# Mutating a minibinder against a Sphingomonadales SPOR domain-containing protein

The target was a SPOR domain-containing protein from Sphingomonadales.

Target sequence: MDITKIEVPRERNEPVSPPPTLAHPARHWVQVATGKDISALAFDWRRIARKADKLLDGKGPFTTPWVEANRLLAGPYDTASAARLVVNQLKENGIDSFTFTSDAGQEIAPLD

Starting binder: GVLEEFERYFDDILRDFSPDAARQALFLYRIYRRLRRRGISPEERRALEEFAREMIEQYKEYRRARDERRQ

A model of the two together, with the target as the first chain:
């Protein structure tokens, strides 16, 4: 199945029973990469976090499925403005990134 | 729509964004083109549009900031 080719083993299979959305309000993130291969994203995180000069310390990595791939995310941030500030700070380090706001209850998984 | 707008900005995005961001734009473009050929589900279209919209917003803000510095 093309869109799900890169799968995190654990809860990927909408598995089990996605929890209700009540425990996971909408959250704000900074997307720094996109890719199908989770191992490659782990490598990308280390490279990007090093280039980010501590801006992403304690903020990731996280992933969530997107179409046939995955987003690589830093966060969460409490507000859209907080995420945008990080985007602007990363730009000073030569890193263009994008804000992303997850839906309430959307599963965002630590990458490891 | 938003994906057609993304296509209009695509060359500019590749020129003006850093390599990591340009790579993400290329990835979105290639996925969109492939899914468009095969048929895009409503869920897939929403996901592509969400990312495309964010890229367009970031590019427009980048361009606005540049214009302010050049004035």
């Amino acid at each position: 199945m093309d869109i799900t080719k890169i799968e995190v083993p654990r809860e990927r299979n909408e598995p089990v029973s996605p929890p209700p959305t009540l425990a996971h309000p909408a959250r704000h993130w900074v997307q720094v990469a996109t890719g199908k291969d989770i191992s490659a994203l782990a490598f990308d995180w280390r490279r990007i976090a090093r280039k980010a000069d501590k801006l992403l310390d304690g903020k990731g990595p996280f992933t969530t499925p997107w179409v046939e791939a995955n987003r690589l995310l830093a966060g969460p941030y409490d507000t859209a403005s907080a995420a945008r500030l990080v985007v602007n700070q990363l730009k000073e380090n030569g890193i263009d990134s994008f804000t992303f706001t997850s839906d309430a209850g959307q599963e965002i998984a630590p990458l490891d | 729509g938003v994906l057609e707008e993304f296509e209009r900005y695509f060359d500019d995005i590749l020129r003006d964004f850093s390599p990591d961001a340009a790579r993400q734009a290329l990835f979105l473009y290639r996925i969109y083109r492939r899914l468009r050929r095969r048929g895009i589900s409503p869920e897939e279209r929403r996901a592509l549009e969400e990312f495309a919209r964010e890229m367009i917003e970031q590019y427009k803000e980048y361009r606005r900031a540049r214009d302010e510095r050049r004035q």

All structures here were modeled, so every binding effect is a prediction, not a measurement.

## 1. Candidate Q58V

Q58V sent predicted affinity sharply up. Both glutamine and valine, in the binder's third helix, packed against target F98. The partner stayed the same, but a compact hydrophobic side chain probably suited that aromatic ring better than a flexible polar one. This candidate became the reference, the design to beat.

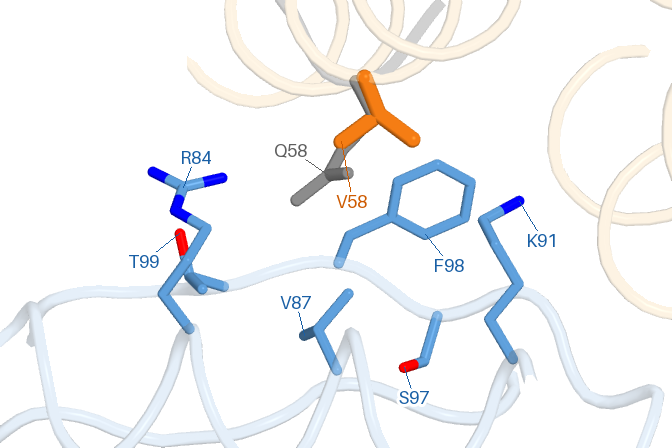
Q58V near target K91, F98 and T99, with the old side chain gray, the new one orange and target residues blue. Each close-up shows one of several predicted models, with close polar atoms joined by dashes; a bond that most other predictions lack is treated as absent in the text.

## 2. Candidate F27L

Compared with the reference, F27L was predicted to bind better. In the binder's second helix, phenylalanine had touched target T34, G35, K36, W66 and A69. Leucine kept only T34, while binder I31 picked up target E68 and binder D20 came near the like-charged target D44. These contacts did not readily explain the gain. F27L joined Q58V in the reference.

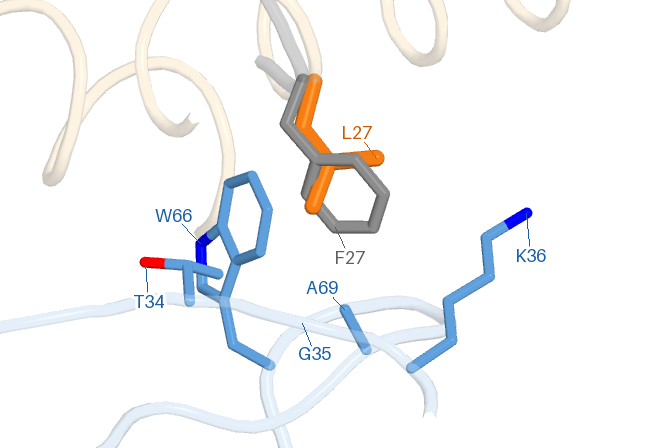
F27L with target T34, G35, K36, W66 and A69.

## 3. Candidate F17L

With F17L in place, the binder was expected to engage the target about as well as before. This position, in the loop between the binder's first two helices, traded packing on target F98 for packing on D96. Binder A21 also lost F98, but binder D20 moved away from target D44, perhaps in compensation. The reference kept F17.

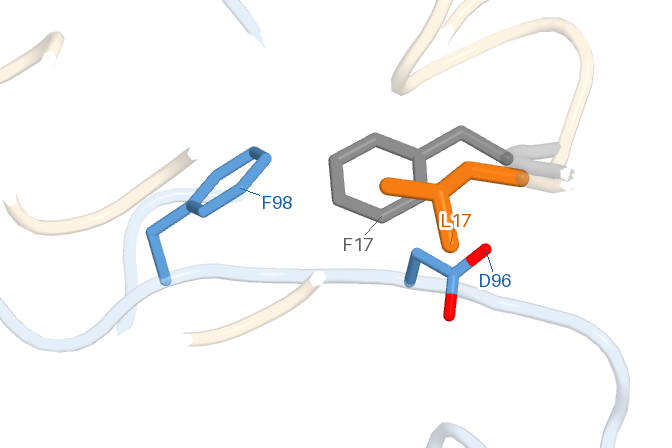
F17L beside target D96 and F98.

## 4. Candidate D16Q

Predicted affinity stayed flat for D16Q. Aspartate and glutamine alike only grazed target D96 from the binder's first helix, probably too lightly for the loss of a negative charge to matter. D16 stayed.

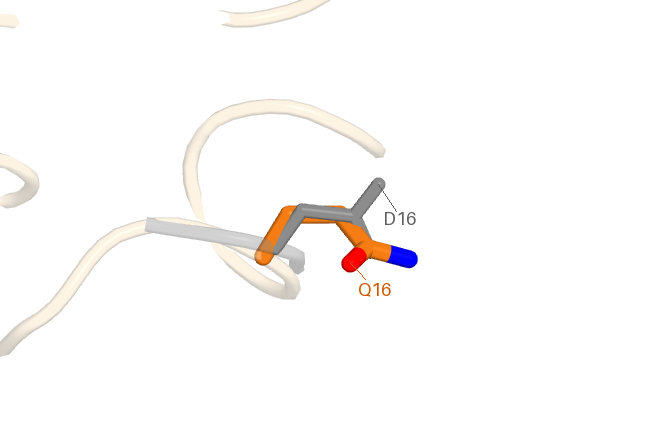
D16Q, with no target residue near enough to draw.

## 5. Candidate A21I

The A21I variant's computed binding was far worse than the reference's. Like alanine, isoleucine packed on target D96 and F98 from the second helix. However, binder F17 lost F98, and binder S18 lost its hydrogen bond to the D96 backbone. The larger side chain seemed to crowd a snug spot, and it was dropped.

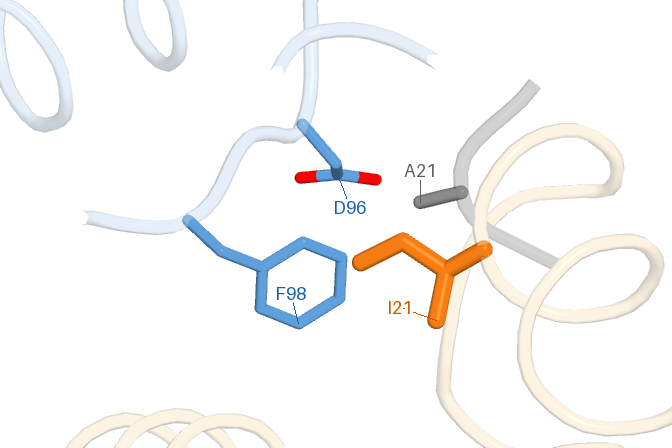
A21I next to target D96 and F98.

## 6. Candidate I31Y

Carrying I31Y, the binder held the target about as well as the reference in the model. Isoleucine, in the second helix, had packed on target W66 and E68. Tyrosine added V67 and A69, and binder L27 reached W66. The broader footprint brought no clear benefit, so I31 remained.

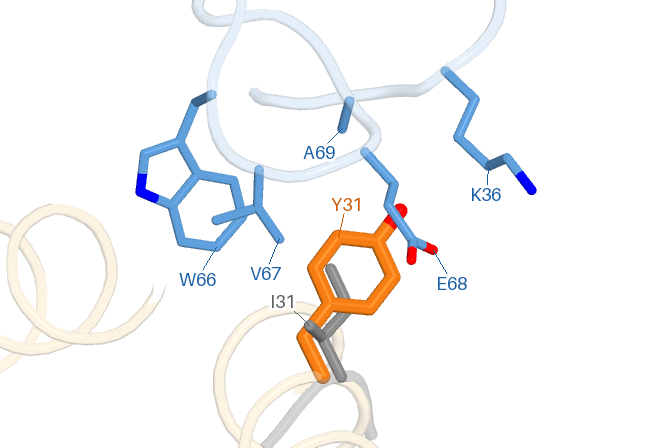
I31Y alongside target W66, V67, E68 and A69.

## 7. Candidate L27Y

L27Y left predicted affinity essentially level. Where leucine touched only target T34, tyrosine also reached G35, K36 and A69 and hydrogen-bonded to the K36 backbone. Binder F17 gained target D96 too. Since tyrosine matched leucine, ring size alone could not explain phenylalanine's poorer showing. L27 was retained.

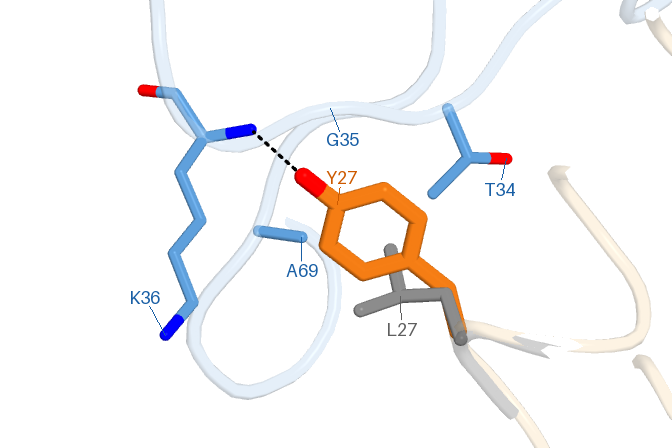
L27Y with target T34, G35, K36 and A69.

## 8. Candidate Y62W

Against the reference, Y62W was predicted to bind equivalently. Either ring, far along the third helix, packed on target K91, and binder F17 again picked up target D96. Tyrosine apparently offered the lysine enough surface already, and it stayed.

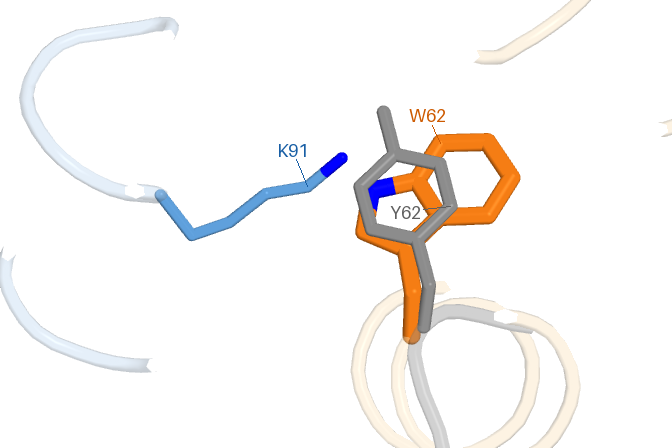
Y62W beside target K91.

## 9. Candidate A21D

With A21D, predicted engagement of the target was far worse. Alanine had nestled against target D96 and F98, but the variant could not be placed reliably, leaving its contacts unknown. Aspartate would plausibly add both unwanted bulk and repulsion from D96. The mutation was discarded.

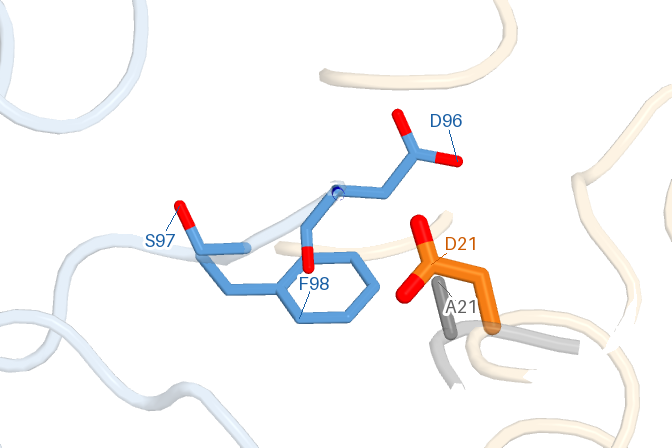
A21D near target D96, S97 and F98.

## 10. Candidate L48G

Predicted affinity fell steeply with L48G. Leucine, in the third helix, had packed on target W66 and V67, whereas glycine hardly reached W66. Binder Y32 gained contact with both, but binder E54 lost its hydrogen bond to the target's T99 backbone. Glycine likely stripped away hydrophobic cover and may have loosened the helix. L48 was kept.

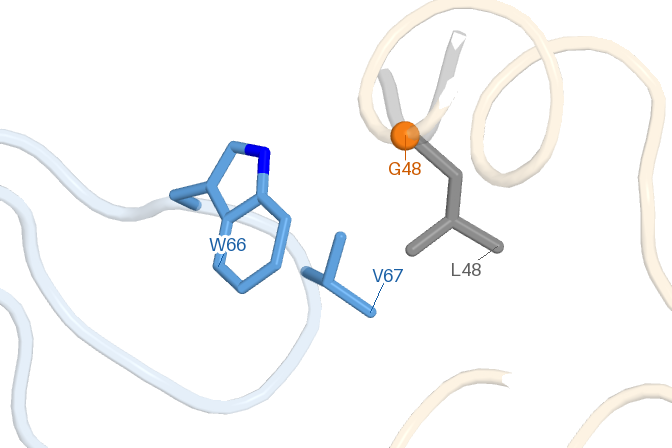
L48G with target W66 and V67.

## 11. Candidate I31S

The I31S variant's modeled binding was comparable to the reference's. Serine still touched target W66 but gave up E68, while binder D20 drew away from target D44. With both a small polar residue and a large aromatic one tolerated, position 31 looked permissive. The reference was unchanged.

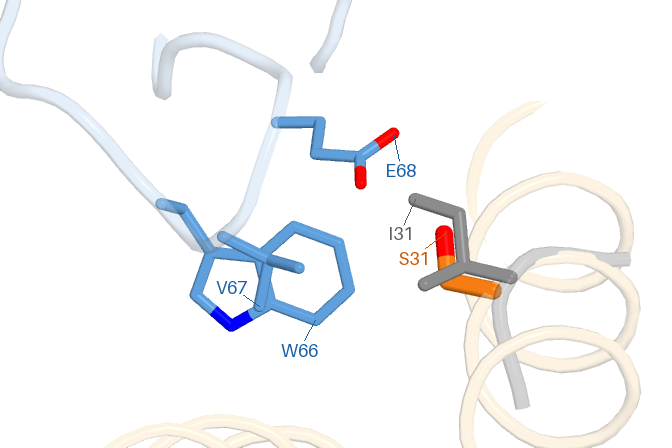
I31S near target W66, V67 and E68.

## 12. Candidate D20Y

With D20Y in place, the target was predicted to be bound about equally well. Early in the second helix, aspartate had formed a salt bridge with target R47 and packed on I48, but sat near the negative D44. Tyrosine lost the bridge, kept I48, and packed on and hydrogen-bonded to D44. Binder R23 left the like-charged target R47 for a salt bridge with D44. The trades seemed to cancel, and D20 stayed.

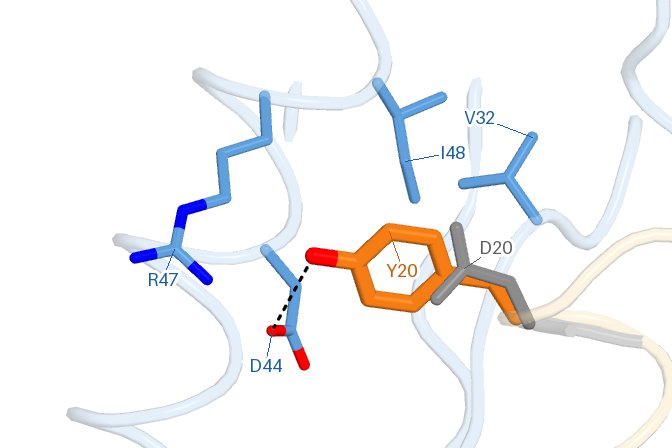
D20Y among target D44, R47 and I48.

## 13. Candidate L28K

L28K drove predicted affinity far down. Lysine packed on target W66 from the second helix just as leucine had, so the contacts alone did not explain the loss. Partly burying a charge without an acidic partner was a plausible cost. The reference kept leucine.

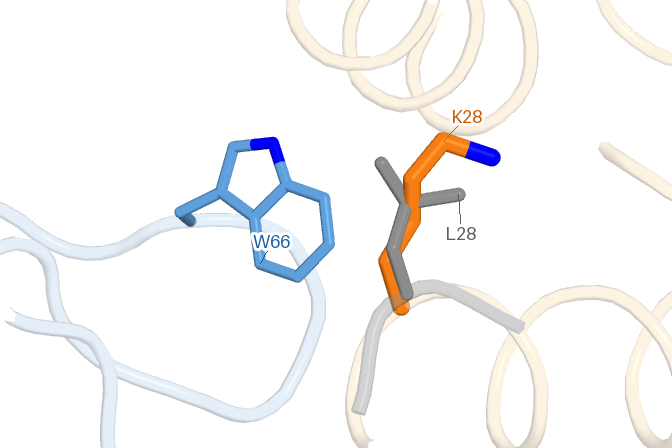
L28K against target W66.

## 14. Candidate Q24Y

Set against the reference, Q24Y had far weaker computed binding. From the second helix, glutamine had hydrogen-bonded to target Q31, T34 and the V32 backbone, and packed on A33, T34 and F98. Tyrosine packed along V32 to T34 and kept the V32 bond, but lost the other hydrogen bonds and F98. Binder A21 also lost F98, and binder S18 lost its bond to the target's D96 backbone. A bulky ring apparently could not replace an amide that both donates and accepts hydrogen bonds. Q24 remained.

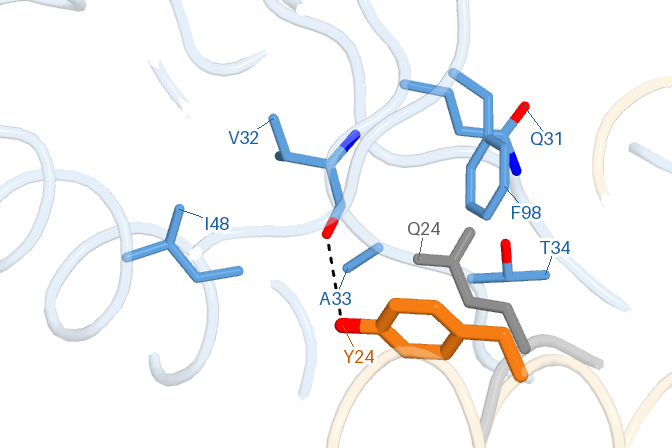
Q24Y with target Q31, V32, A33, T34 and F98.

## 15. Candidate A21N

Bearing A21N, the binder was expected to grip the target far less well. Asparagine preserved alanine's packing on target D96 and F98, but binder S18 lost its hydrogen bonds with D96. Hydrophobic, charged and neutral polar replacements had now all fared badly, pointing to size as the shared problem. Alanine stayed.

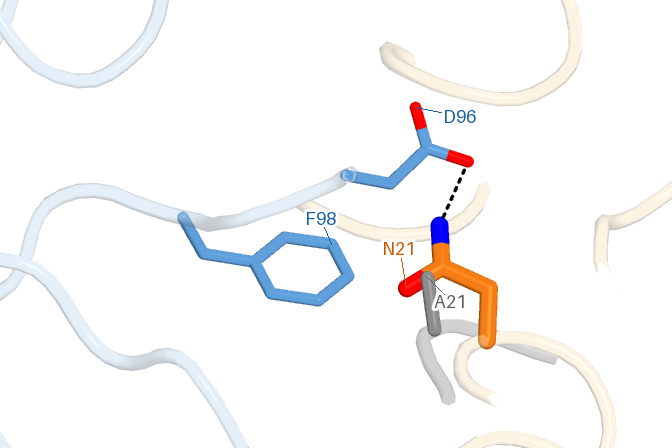
A21N beside target D96 and F98.

## 16. Candidate I13M

For I13M, predicted affinity rose. Neither side chain, in the binder's first helix, made steady contact with the target. Binder F17 gained packing on target D96, but that had also happened in candidates with flat outcomes. Any benefit was probably indirect, perhaps through the binder's internal packing. I13M entered the reference.

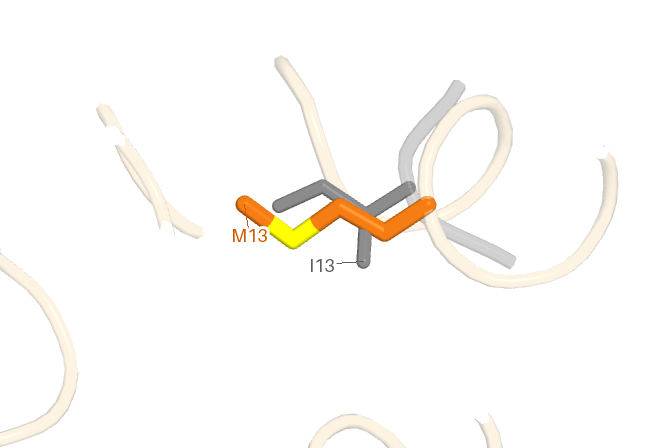
I13M, with no target residue close enough to show.

## 17. Candidate M55N

The M55N variant was predicted to bind far worse than the reference. Methionine had packed on target F98 from the third helix, while the asparagine variant yielded no trustworthy binding arrangement. A shorter, polar side chain probably covered the ring poorly. M55 was retained.

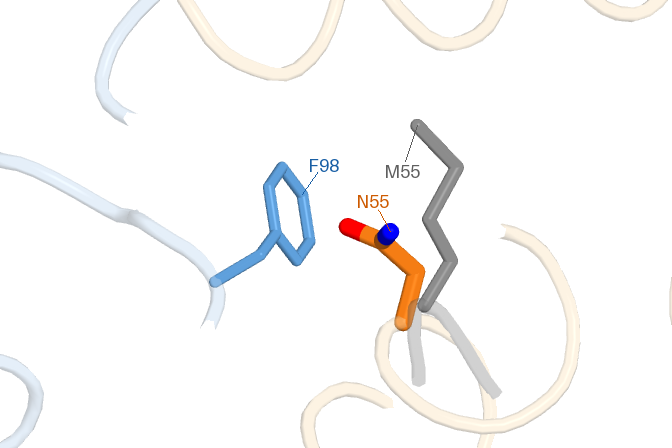
M55N near target F98, with the variant overlaid on the earlier design's pose.

## What the target wants

The best design carried I13M+F27L+Q58V. It was predicted to bind far better than the starting binder, with a confidently modeled interface.

Final binder: GVLEEFERYFDDMLRDFSPDAARQALLLYRIYRRLRRRGISPEERRALEEFAREMIEVYKEYRRARDERRQ

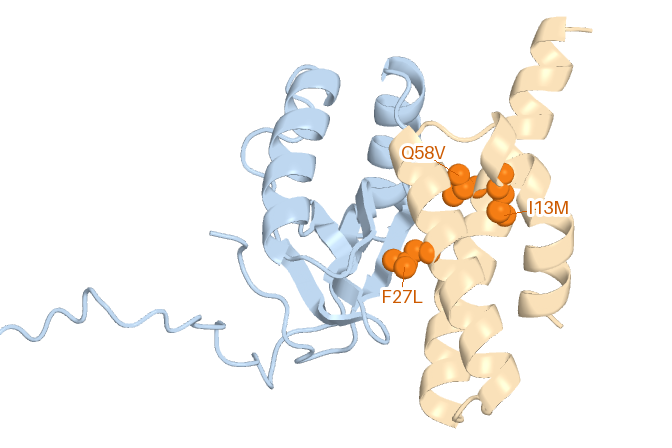
The final complex, with the target pale blue, the binder pale orange and the side chains changed from the start as orange spheres.

The predictions favored hydrophobic cover for two aromatic target residues. F98 was met by binder F17, A21, M55 and V58, and W66 by L28 and L48, while binder F51 touched both. Between these patches, they favored glutamine at binder position 24, bonded to target Q31, V32 and T34. Position 21 did best as a small alanine, which appeared to let binder S18 keep its hold on target D96.

Salt bridges linked binder D20 to target R47, R34 to E68, E50 to R71, and E54 and E57 to R84. Only the first was probed, and it proved replaceable. Binder positions 16, 17, 31 and 62 also tolerated the mutations tried. Position 27 favored leucine or tyrosine over phenylalanine, and position 13 methionine over isoleucine, both for unclear reasons.

The predictions argued against enlarging binder A21, putting a bulky ring at 24, introducing charge at 28, cutting 48 back to glycine, or placing a polar amide at 55 or 58. Extra contacts alone did not raise predicted affinity.